The target was bacterial ribosomal RNA large subunit methyltransferase H.

Target sequence: MKFTFLFVDKTHAKIWQATEAEYLERLSHFVKYEIKIIPPIKNKTPHECIRLESKKLIEHLNKSNNYIVILDKSGKTPSSEEMAAKLELWQSQSKNITFVIGGTFGLSKESVQKANFVWSLSNLTFTHEMVRTIMFEQLYRAFTIIKDLPYHY

Starting minibinder sequence: SKEVEEKIRKKAEEIQEAADKAEAEGGEGEKEAVRLLFRLLFELRDLLDEQKYLEREEEARENQ

This is the structural model for those sequences.
Amino acid sequence: MKFTFLFVDKTHAKIWQATEAEYLERLSHFVKYEIKIIPPIKNKTPHECIRLESKKLIEHLNKSNNYIVILDKSGKTPSSEEMAAKLELWQSQSKNITFVIGGTFGLSKESVQKANFVWSLSNLTFTHEMVRTIMFEQLYRAFTIIKDLPYHY
Amino acid sequence: SKEVEEKIRKKAEEIQEAADKAEAEGGEGEKEAVRLLFRLLFELRDLLDEQKYLEREEEARENQ
């Protein structure tokens, strides 16, 4: 099982870069991963940014047979135990997984429909600066549950 | 429940405030700031799990 993290834009704040790096280091002991960055669309309306960024994401997703997990508010909100059970199932099925996080303005409905699983971190909206770190934390926690290991923070 | 939702909202605000403070202070103390954010993110995740548990209980009662 290998993870591909497909993100629109890089993380800009240094503190969020640092938290992401720490969780990615921890994740690297459980799973191989790569990060792919799609450049954001700039100087357009929010609607056009969403449309053009989503088009690029769909083109990227169509080049792969990976299982597609898209982070979007419309998705399911599994508990830590439920996420661990999902990851354990996907691992037993030898899935390679692409995790998608859109840009500042989110994703088109068309791109979300490409998902095999739509994952919502909460019913509440988090700032886009937090979303990647929260996702990495939840993935790390899920692996600690699968492996029956203590969570160190 | 509305109580857990409010706790989640306040925790997310606390996380953002801690992150903004750390970003403004620069690289000195970064390890301490990352450790604080990890603790706050752990607490946020516990609240999210609590919210999910309460939602499952409500669904079970409504389907009886």
């Amino acid at each position: 099982m290998k993870f591909t993290f497909l993100f629109v834009d890089k993380t800009h704040a240094k503190i969020w870069q640092a938290t992401e790096a720490e969780y990615l280091e921890r994740l690297s002991h459980f799973v191989k991963y790569e990060i792919k960055i799609i450049p954001p669309i700039k100087n357009k309306t929010p609607h056009e940014c969403i449309r053009l960024e989503s088009k690029k994401l769909i083109e990227h997703l169509n080049k792969s047979n990976n299982y597609i997990v898209i982070l979007d508010k419309s998705g399911k909100t599994p508990s830590s135990e439920e996420m661990a059970a999902k990851l354990e199932l996907w691992q037993s099925q030898s899935k390679n997984i692409t995790f998608v996080i859109g840009g500042t303005f989110g994703l088109s409905k068309e791109s979300v429909q490409k998902a095999n699983f739509v994952w919502s971190l909460s019913n509440l909206t988090f700032t886009h600066e937090m979303v990647r770190t929260i996702m990495f934390e939840q993935l790390y926690r899920a692996f600690t549950i699968i492996k029956d290991l203590p969570y160190h923070y | 429940s509305k109580e857990v939702e409010e706790k989640i909202r306040k925790k997310a605000e606390e996380i953002q405030e801690a992150a903004d403070k750390a970003e403004a202070e620069g690289g000195e103390g970064e390890k301490e700031a990352v450790r604080l954010l990890f603790r706050l993110l752990f607490e946020l995740r516990d609240l999210l799990d609590e919210q999910k548990y309460l939602e499952r209980e409500e669904e079970a009662r409504e389907n009886q």

All structures and binding effects described here were computed, and none were measured.

## Variant 1: K52I

K52I, in the binder's second helix, was predicted to boost binding over the starting design. Lysine had rested against target T77 and S79 and hydrogen-bonded to the T77 backbone. Isoleucine gave up that bond but kept the packing, which suggested that a compact nonpolar side chain served this spot better than a flexible, charged one. Elsewhere, binder F42 gained contact with target R141, including a backbone hydrogen bond, and binder R45 no longer held its positive charge close to that arginine. Both shifts may have helped. This variant became the reference, and K52I was carried forward.

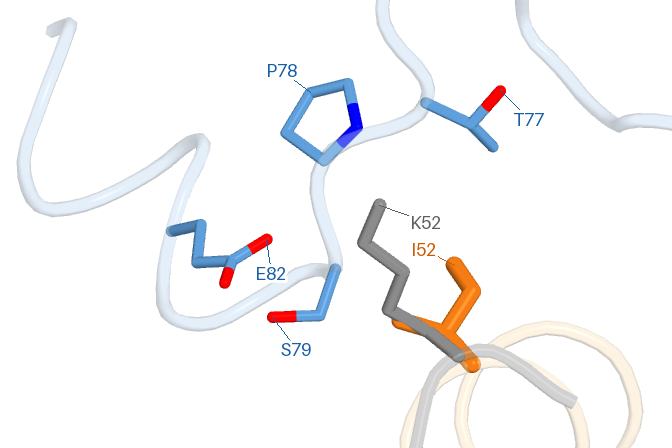
K52I is shown with target T77, P78, S79 and E82, with the old side chain in gray, the new one in orange and target residues in blue. In every panel, a dashed line is a polar contact in that particular model; a bond that most other predictions lack is treated as absent in the text.

## Variant 2: I8V

Predicted binding stayed about level with I8V, in the first helix. Valine, one carbon smaller than isoleucine, still lay against target L124, so this hydrophobic contact apparently tolerated a small trim. The reference kept I8.

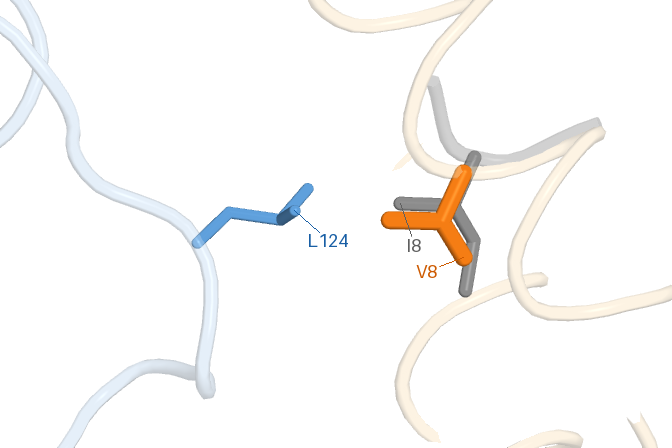
I8V is shown beside target L124.

## Variant 3: L41K

L41K, midway along the second helix, was predicted to diminish binding sharply and was dropped. Leucine had nestled against target Y23 and T133, whereas lysine left both for target Y151. Binder F38 and R39 also lost target Y153, and binder I15 lost target W16. A long, charged side chain was probably hard to accommodate here, since burying a charge means stripping away its water.

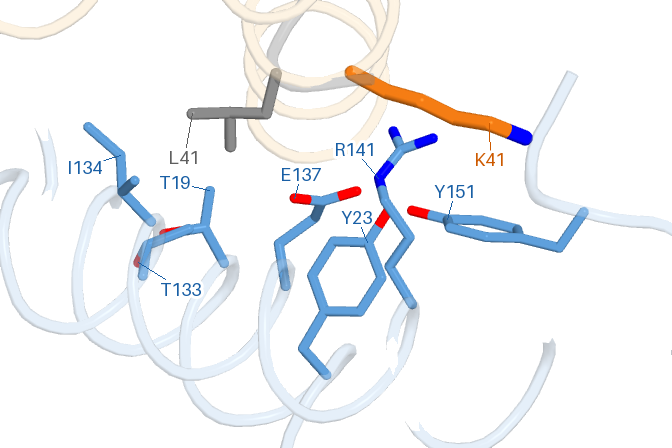
L41K is shown among target Y23, T133, E137, R141 and Y151.

## Variant 4: A22V

A22V, late in the first helix, was predicted to diminish binding. Valine touched target I15 just as alanine had, so its extra bulk found no new partner. Farther away, the salt bridge between binder R45 and target E137 disappeared. The branched side chain may have altered how the binder sat, although the local contacts did not show this. Alanine stayed.

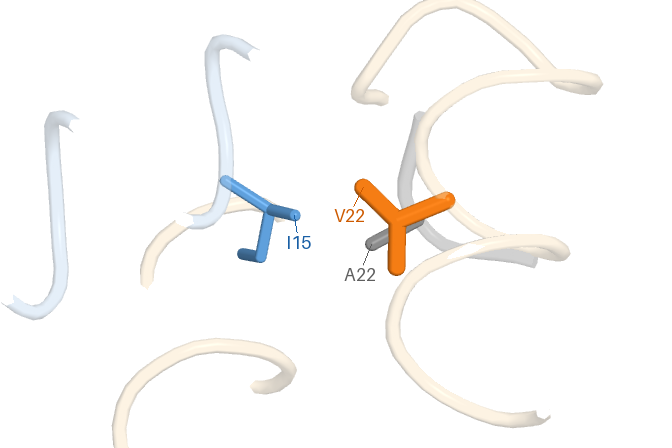
A22V is shown next to target I15.

## Variant 5: E30F

E30F, near the start of the second helix, made little difference to predicted binding. Glutamate had contacted target A18, and the aromatic ring extended this to target K14 and I15, while binder V34 lost its contact with A18. Covering more of this patch brought no evident net benefit, and the edit was not kept.

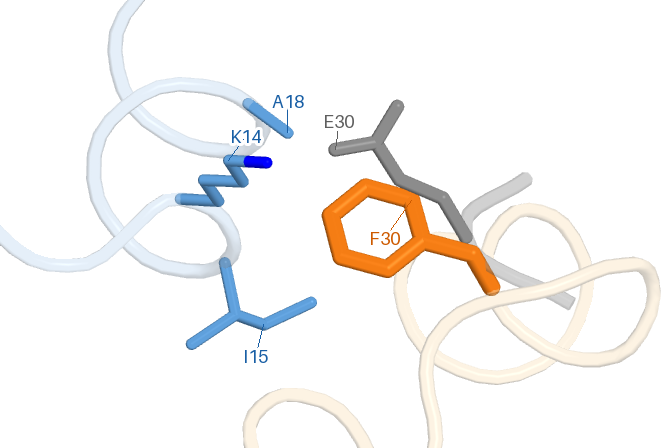
E30F is shown with target K14, I15 and A18.

## Variant 6: E55K

Reversing a charge in the second helix with E55K left predicted binding essentially unchanged. Glutamate had hydrogen-bonded to target N123, which lysine only grazed. That bond probably contributed little, as is common where water can satisfy the same groups. The reference retained E55.

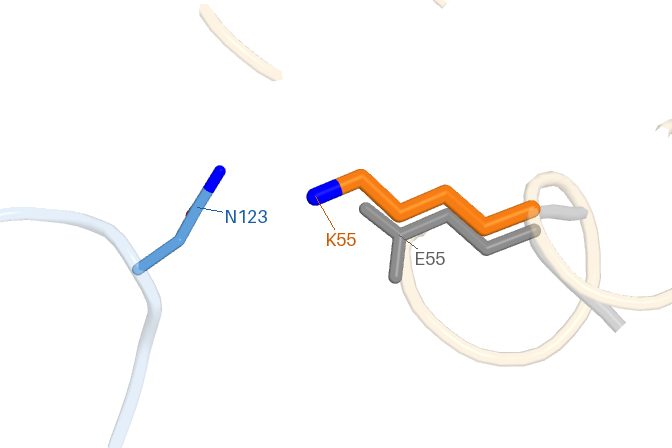
E55K is shown near target N123.

## Variant 7: A19V

A19V, in the first helix, was predicted neither to boost nor to diminish binding appreciably. Valine preserved alanine's contact with target W16 and also reached target I15, as did binder E23 and A33 through new packing. There seemed to be more room here than at binder position 22, but filling it offered no advantage, and the edit was set aside.

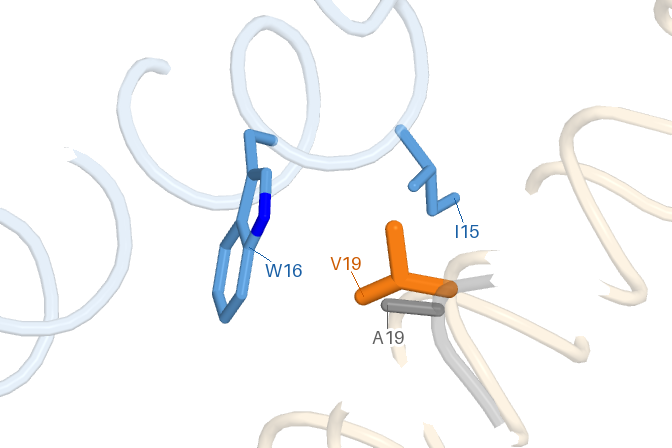
A19V is shown alongside target I15 and W16.

## Variant 8: L37A

Shortening a second-helix side chain with L37A was predicted to diminish binding greatly. Alanine still touched target I15, but with much less nonpolar surface to offer than leucine. Binder E23 lost its hydrogen bond to the target I15 backbone, and binder E30 and F38 parted from target A18 and R26, respectively. New contacts elsewhere did not compensate. Leucine's bulk probably helped seat this end of the binder, and it was retained.

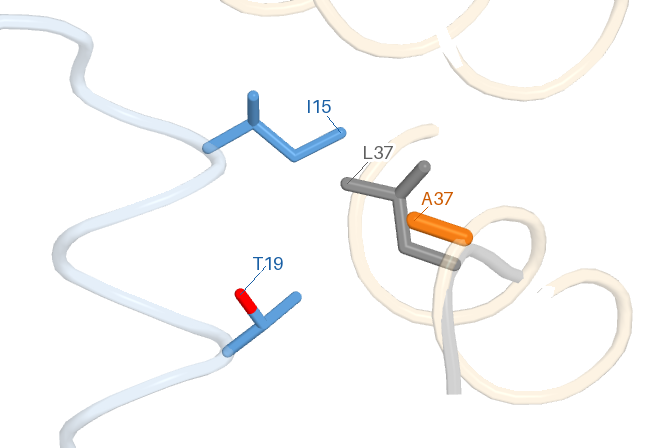
L37A is shown with target I15 and T19.

## Variant 9: R45Y

R45Y, in the second helix, was predicted to diminish binding and was not adopted. Arginine had lain along target E137, Q138 and R141, forming a salt bridge with E137. Tyrosine stayed against E137 and Q138 and hydrogen-bonded to the latter, but lost the salt bridge and the R141 contact. A neutral hydrogen bond appeared to be a poor substitute for the charge pair.

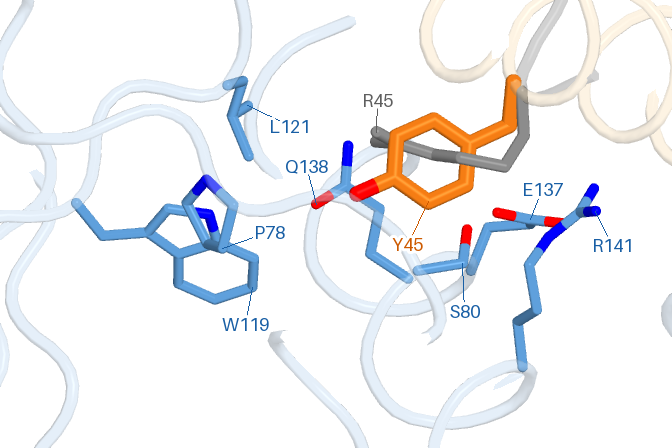
R45Y is shown among target S80, E137, Q138 and R141.

## Variant 10: Q16D

With Q16D in the first helix, predicted binding remained close to that of the reference. Glutamine made only glancing contact with target T127 and M130 in the reference, and the shorter, acidic aspartate did the same. Such loose contact may explain the tolerance. Q16 remained in place.

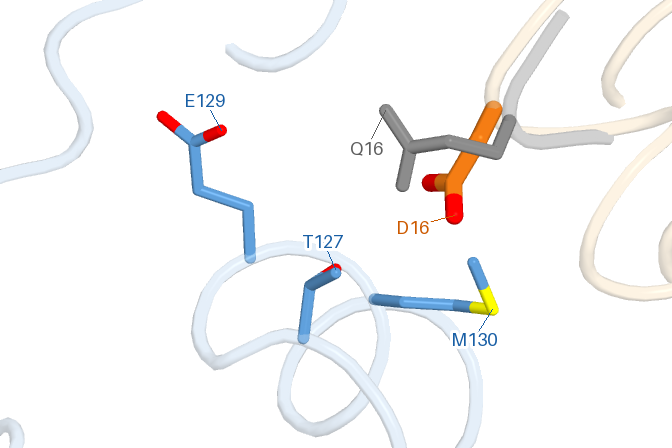
Q16D is shown near target T127, E129 and M130.

## Variant 11: L48N

The second-helix edit L48N was predicted to diminish binding severely. Leucine had only brushed target L121, S122 and F126, and asparagine replaced those contacts with a hydrogen bond to the L121 backbone. Binder R56 also lost its hydrogen bond to the target T77 backbone. Placing a polar amide beside leucine and phenylalanine probably cost more in lost hydration than the new bond repaid. The edit was discarded.

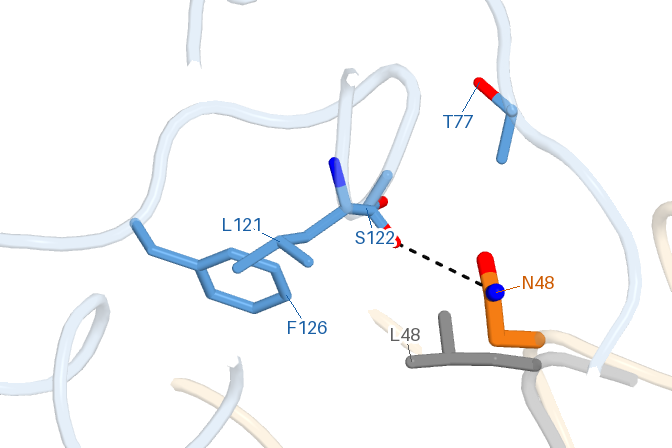
L48N is shown with target T77, L121, S122 and F126.

## Variant 12: D49H

D49H, at the next position along the helix, was predicted to diminish binding by a wide margin. Aspartate had fitted against target S80 and hydrogen-bonded to both its backbone and its side chain. Histidine kept only the side-chain bond, and distant contacts with target A18 and R26 were lost too. A small carboxylate can accept bonds from a backbone amide and a hydroxyl together, an arrangement the ring apparently could not reproduce. The reference kept D49.

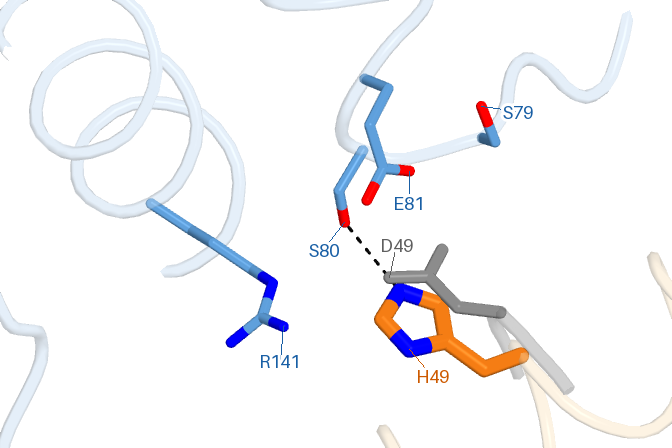
D49H is shown beside target S79, S80, E81 and R141.

## Variant 13: E30W

E30W had no clear effect on predicted binding. Like phenylalanine before it, tryptophan spread from target A18 onto K14 and I15, while binder V34 lost touch with A18. The agreement between the aromatic edits suggested that extra surface here was worth little. Glutamate was retained.

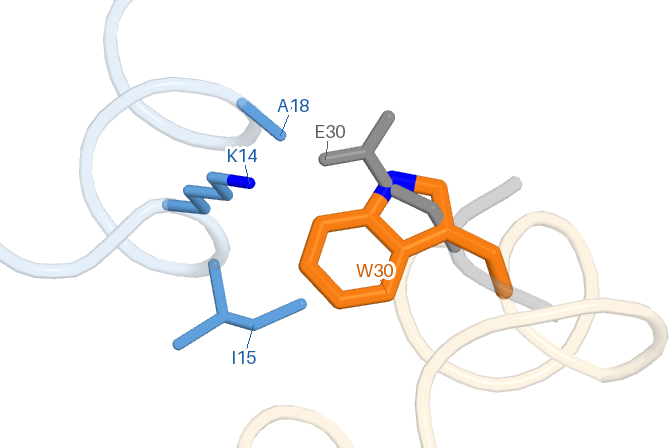
E30W is shown against target K14, I15 and A18.

## Variant 14: A22I

Placing isoleucine in the first helix with A22I was predicted to diminish binding. The side chain still contacted only target I15, and the salt bridge from binder R45 to target E137 vanished, as it had with A22V. This repetition supported the inference that branched bulk at position 22 disturbed the fit farther along the interface. The edit was not kept.

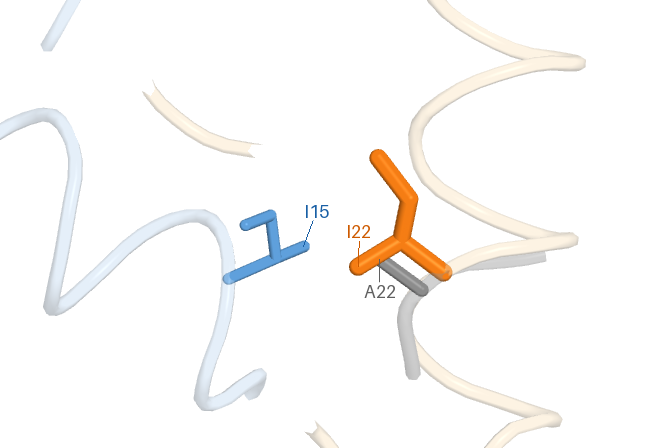
A22I is shown beside target I15.

## Variant 15: L48M

Predicted binding held roughly steady with L48M. Methionine settled more closely against target S122 and F126 than leucine had, without changing contacts elsewhere. Taken with L48N, this suggested that nonpolar character mattered more here than exact shape. The reference still carried leucine.

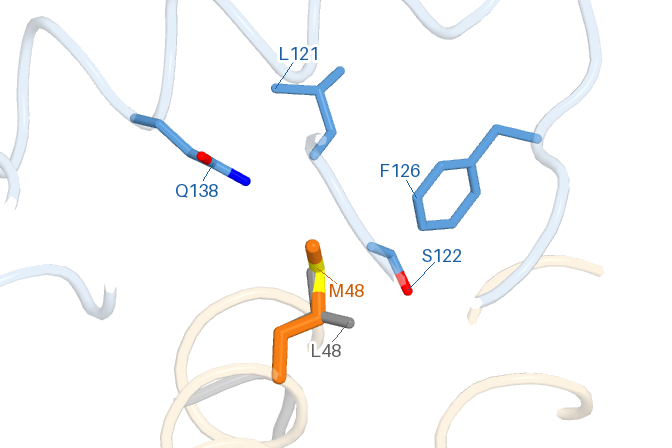
L48M is shown with target L121, S122, F126 and Q138.

## Variant 16: L41T

L41T was predicted to boost binding, and it joined K52I in a new reference. Threonine exchanged leucine's contacts with target Y23 and T133 for contact with target E137, and binder A33 came against target I15. A small, uncharged but polar side chain may have suited the space beside the glutamate and let the helix settle. That reading also fitted L41K, where added length and a full charge fared poorly, although the contacts did not separate size from polarity.

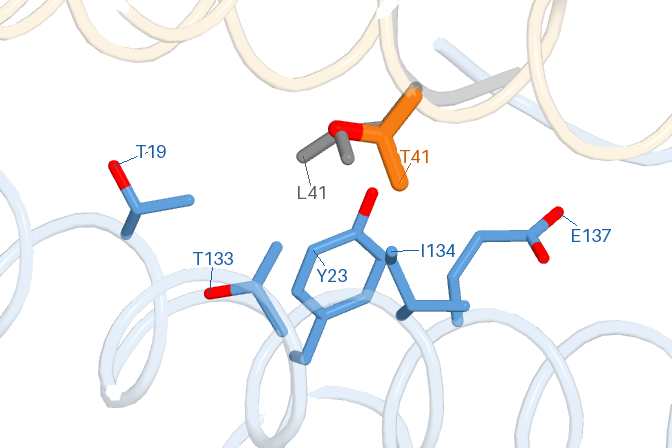
L41T is shown among target T19, Y23, T133, I134 and E137.

## Variant 17: E5D

E5D, early in the first helix, left predicted binding about where the new reference had it. Glutamate had leaned on target L124, which the shorter aspartate scarcely reached, and binder D49 lost contact with target S79. Neither contact appeared essential, and the edit was not carried forward.

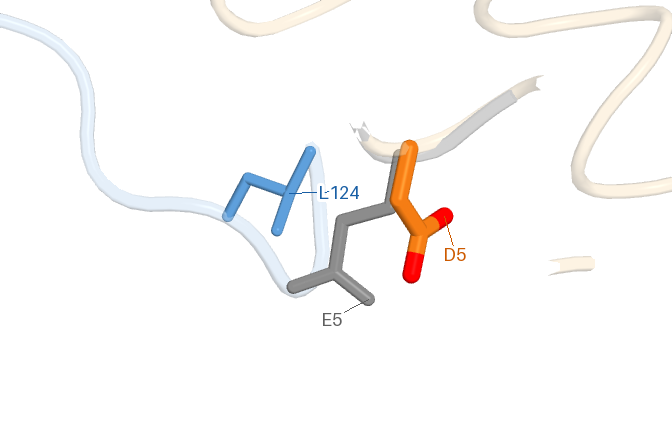
E5D is shown near target L124.

## The resulting design and the target's preferences

The best design overall was K52I+L41T, which was predicted to boost binding greatly relative to the start.

Final sequence: SKEVEEKIRKKAEEIQEAADKAEAEGGEGEKEAVRLLFRLTFELRDLLDEQIYLEREEEARENQ

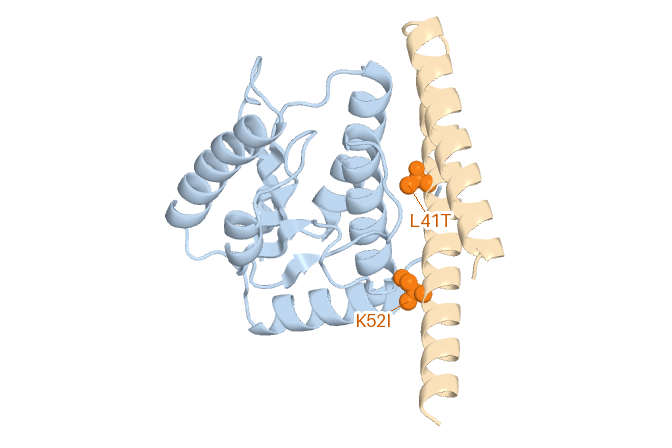
The final complex is shown with the target in pale blue, the binder in pale orange and the K52I+L41T side chains as orange spheres.

The predictions favored an interface carried largely by the binder's second helix. They preferred a bulky nonpolar residue at binder position 37, against target I15 and T19, and a small, neutral threonine at 41. Arginine was favored at 45 to pair with target E137, leucine or methionine at 48 beside target F126, aspartate at 49 to hold target S80, and isoleucine at 52 against target T77 and S79. In the first helix, they favored keeping alanine at 22. Binder F38, F42 and L44 also lay against the target but were never edited, so their preferences remained unknown.

The predictions disfavored branched bulk at binder position 22, truncation at 37, lysine at 41, tyrosine at 45, a polar amide at 48 and histidine at 49. Binder positions 5, 8, 16, 19, 30 and 55 tolerated the edits tried without a clear gain. Overall, the predictions favored matching size and polarity from position 37 to 52 over simply adding contacts.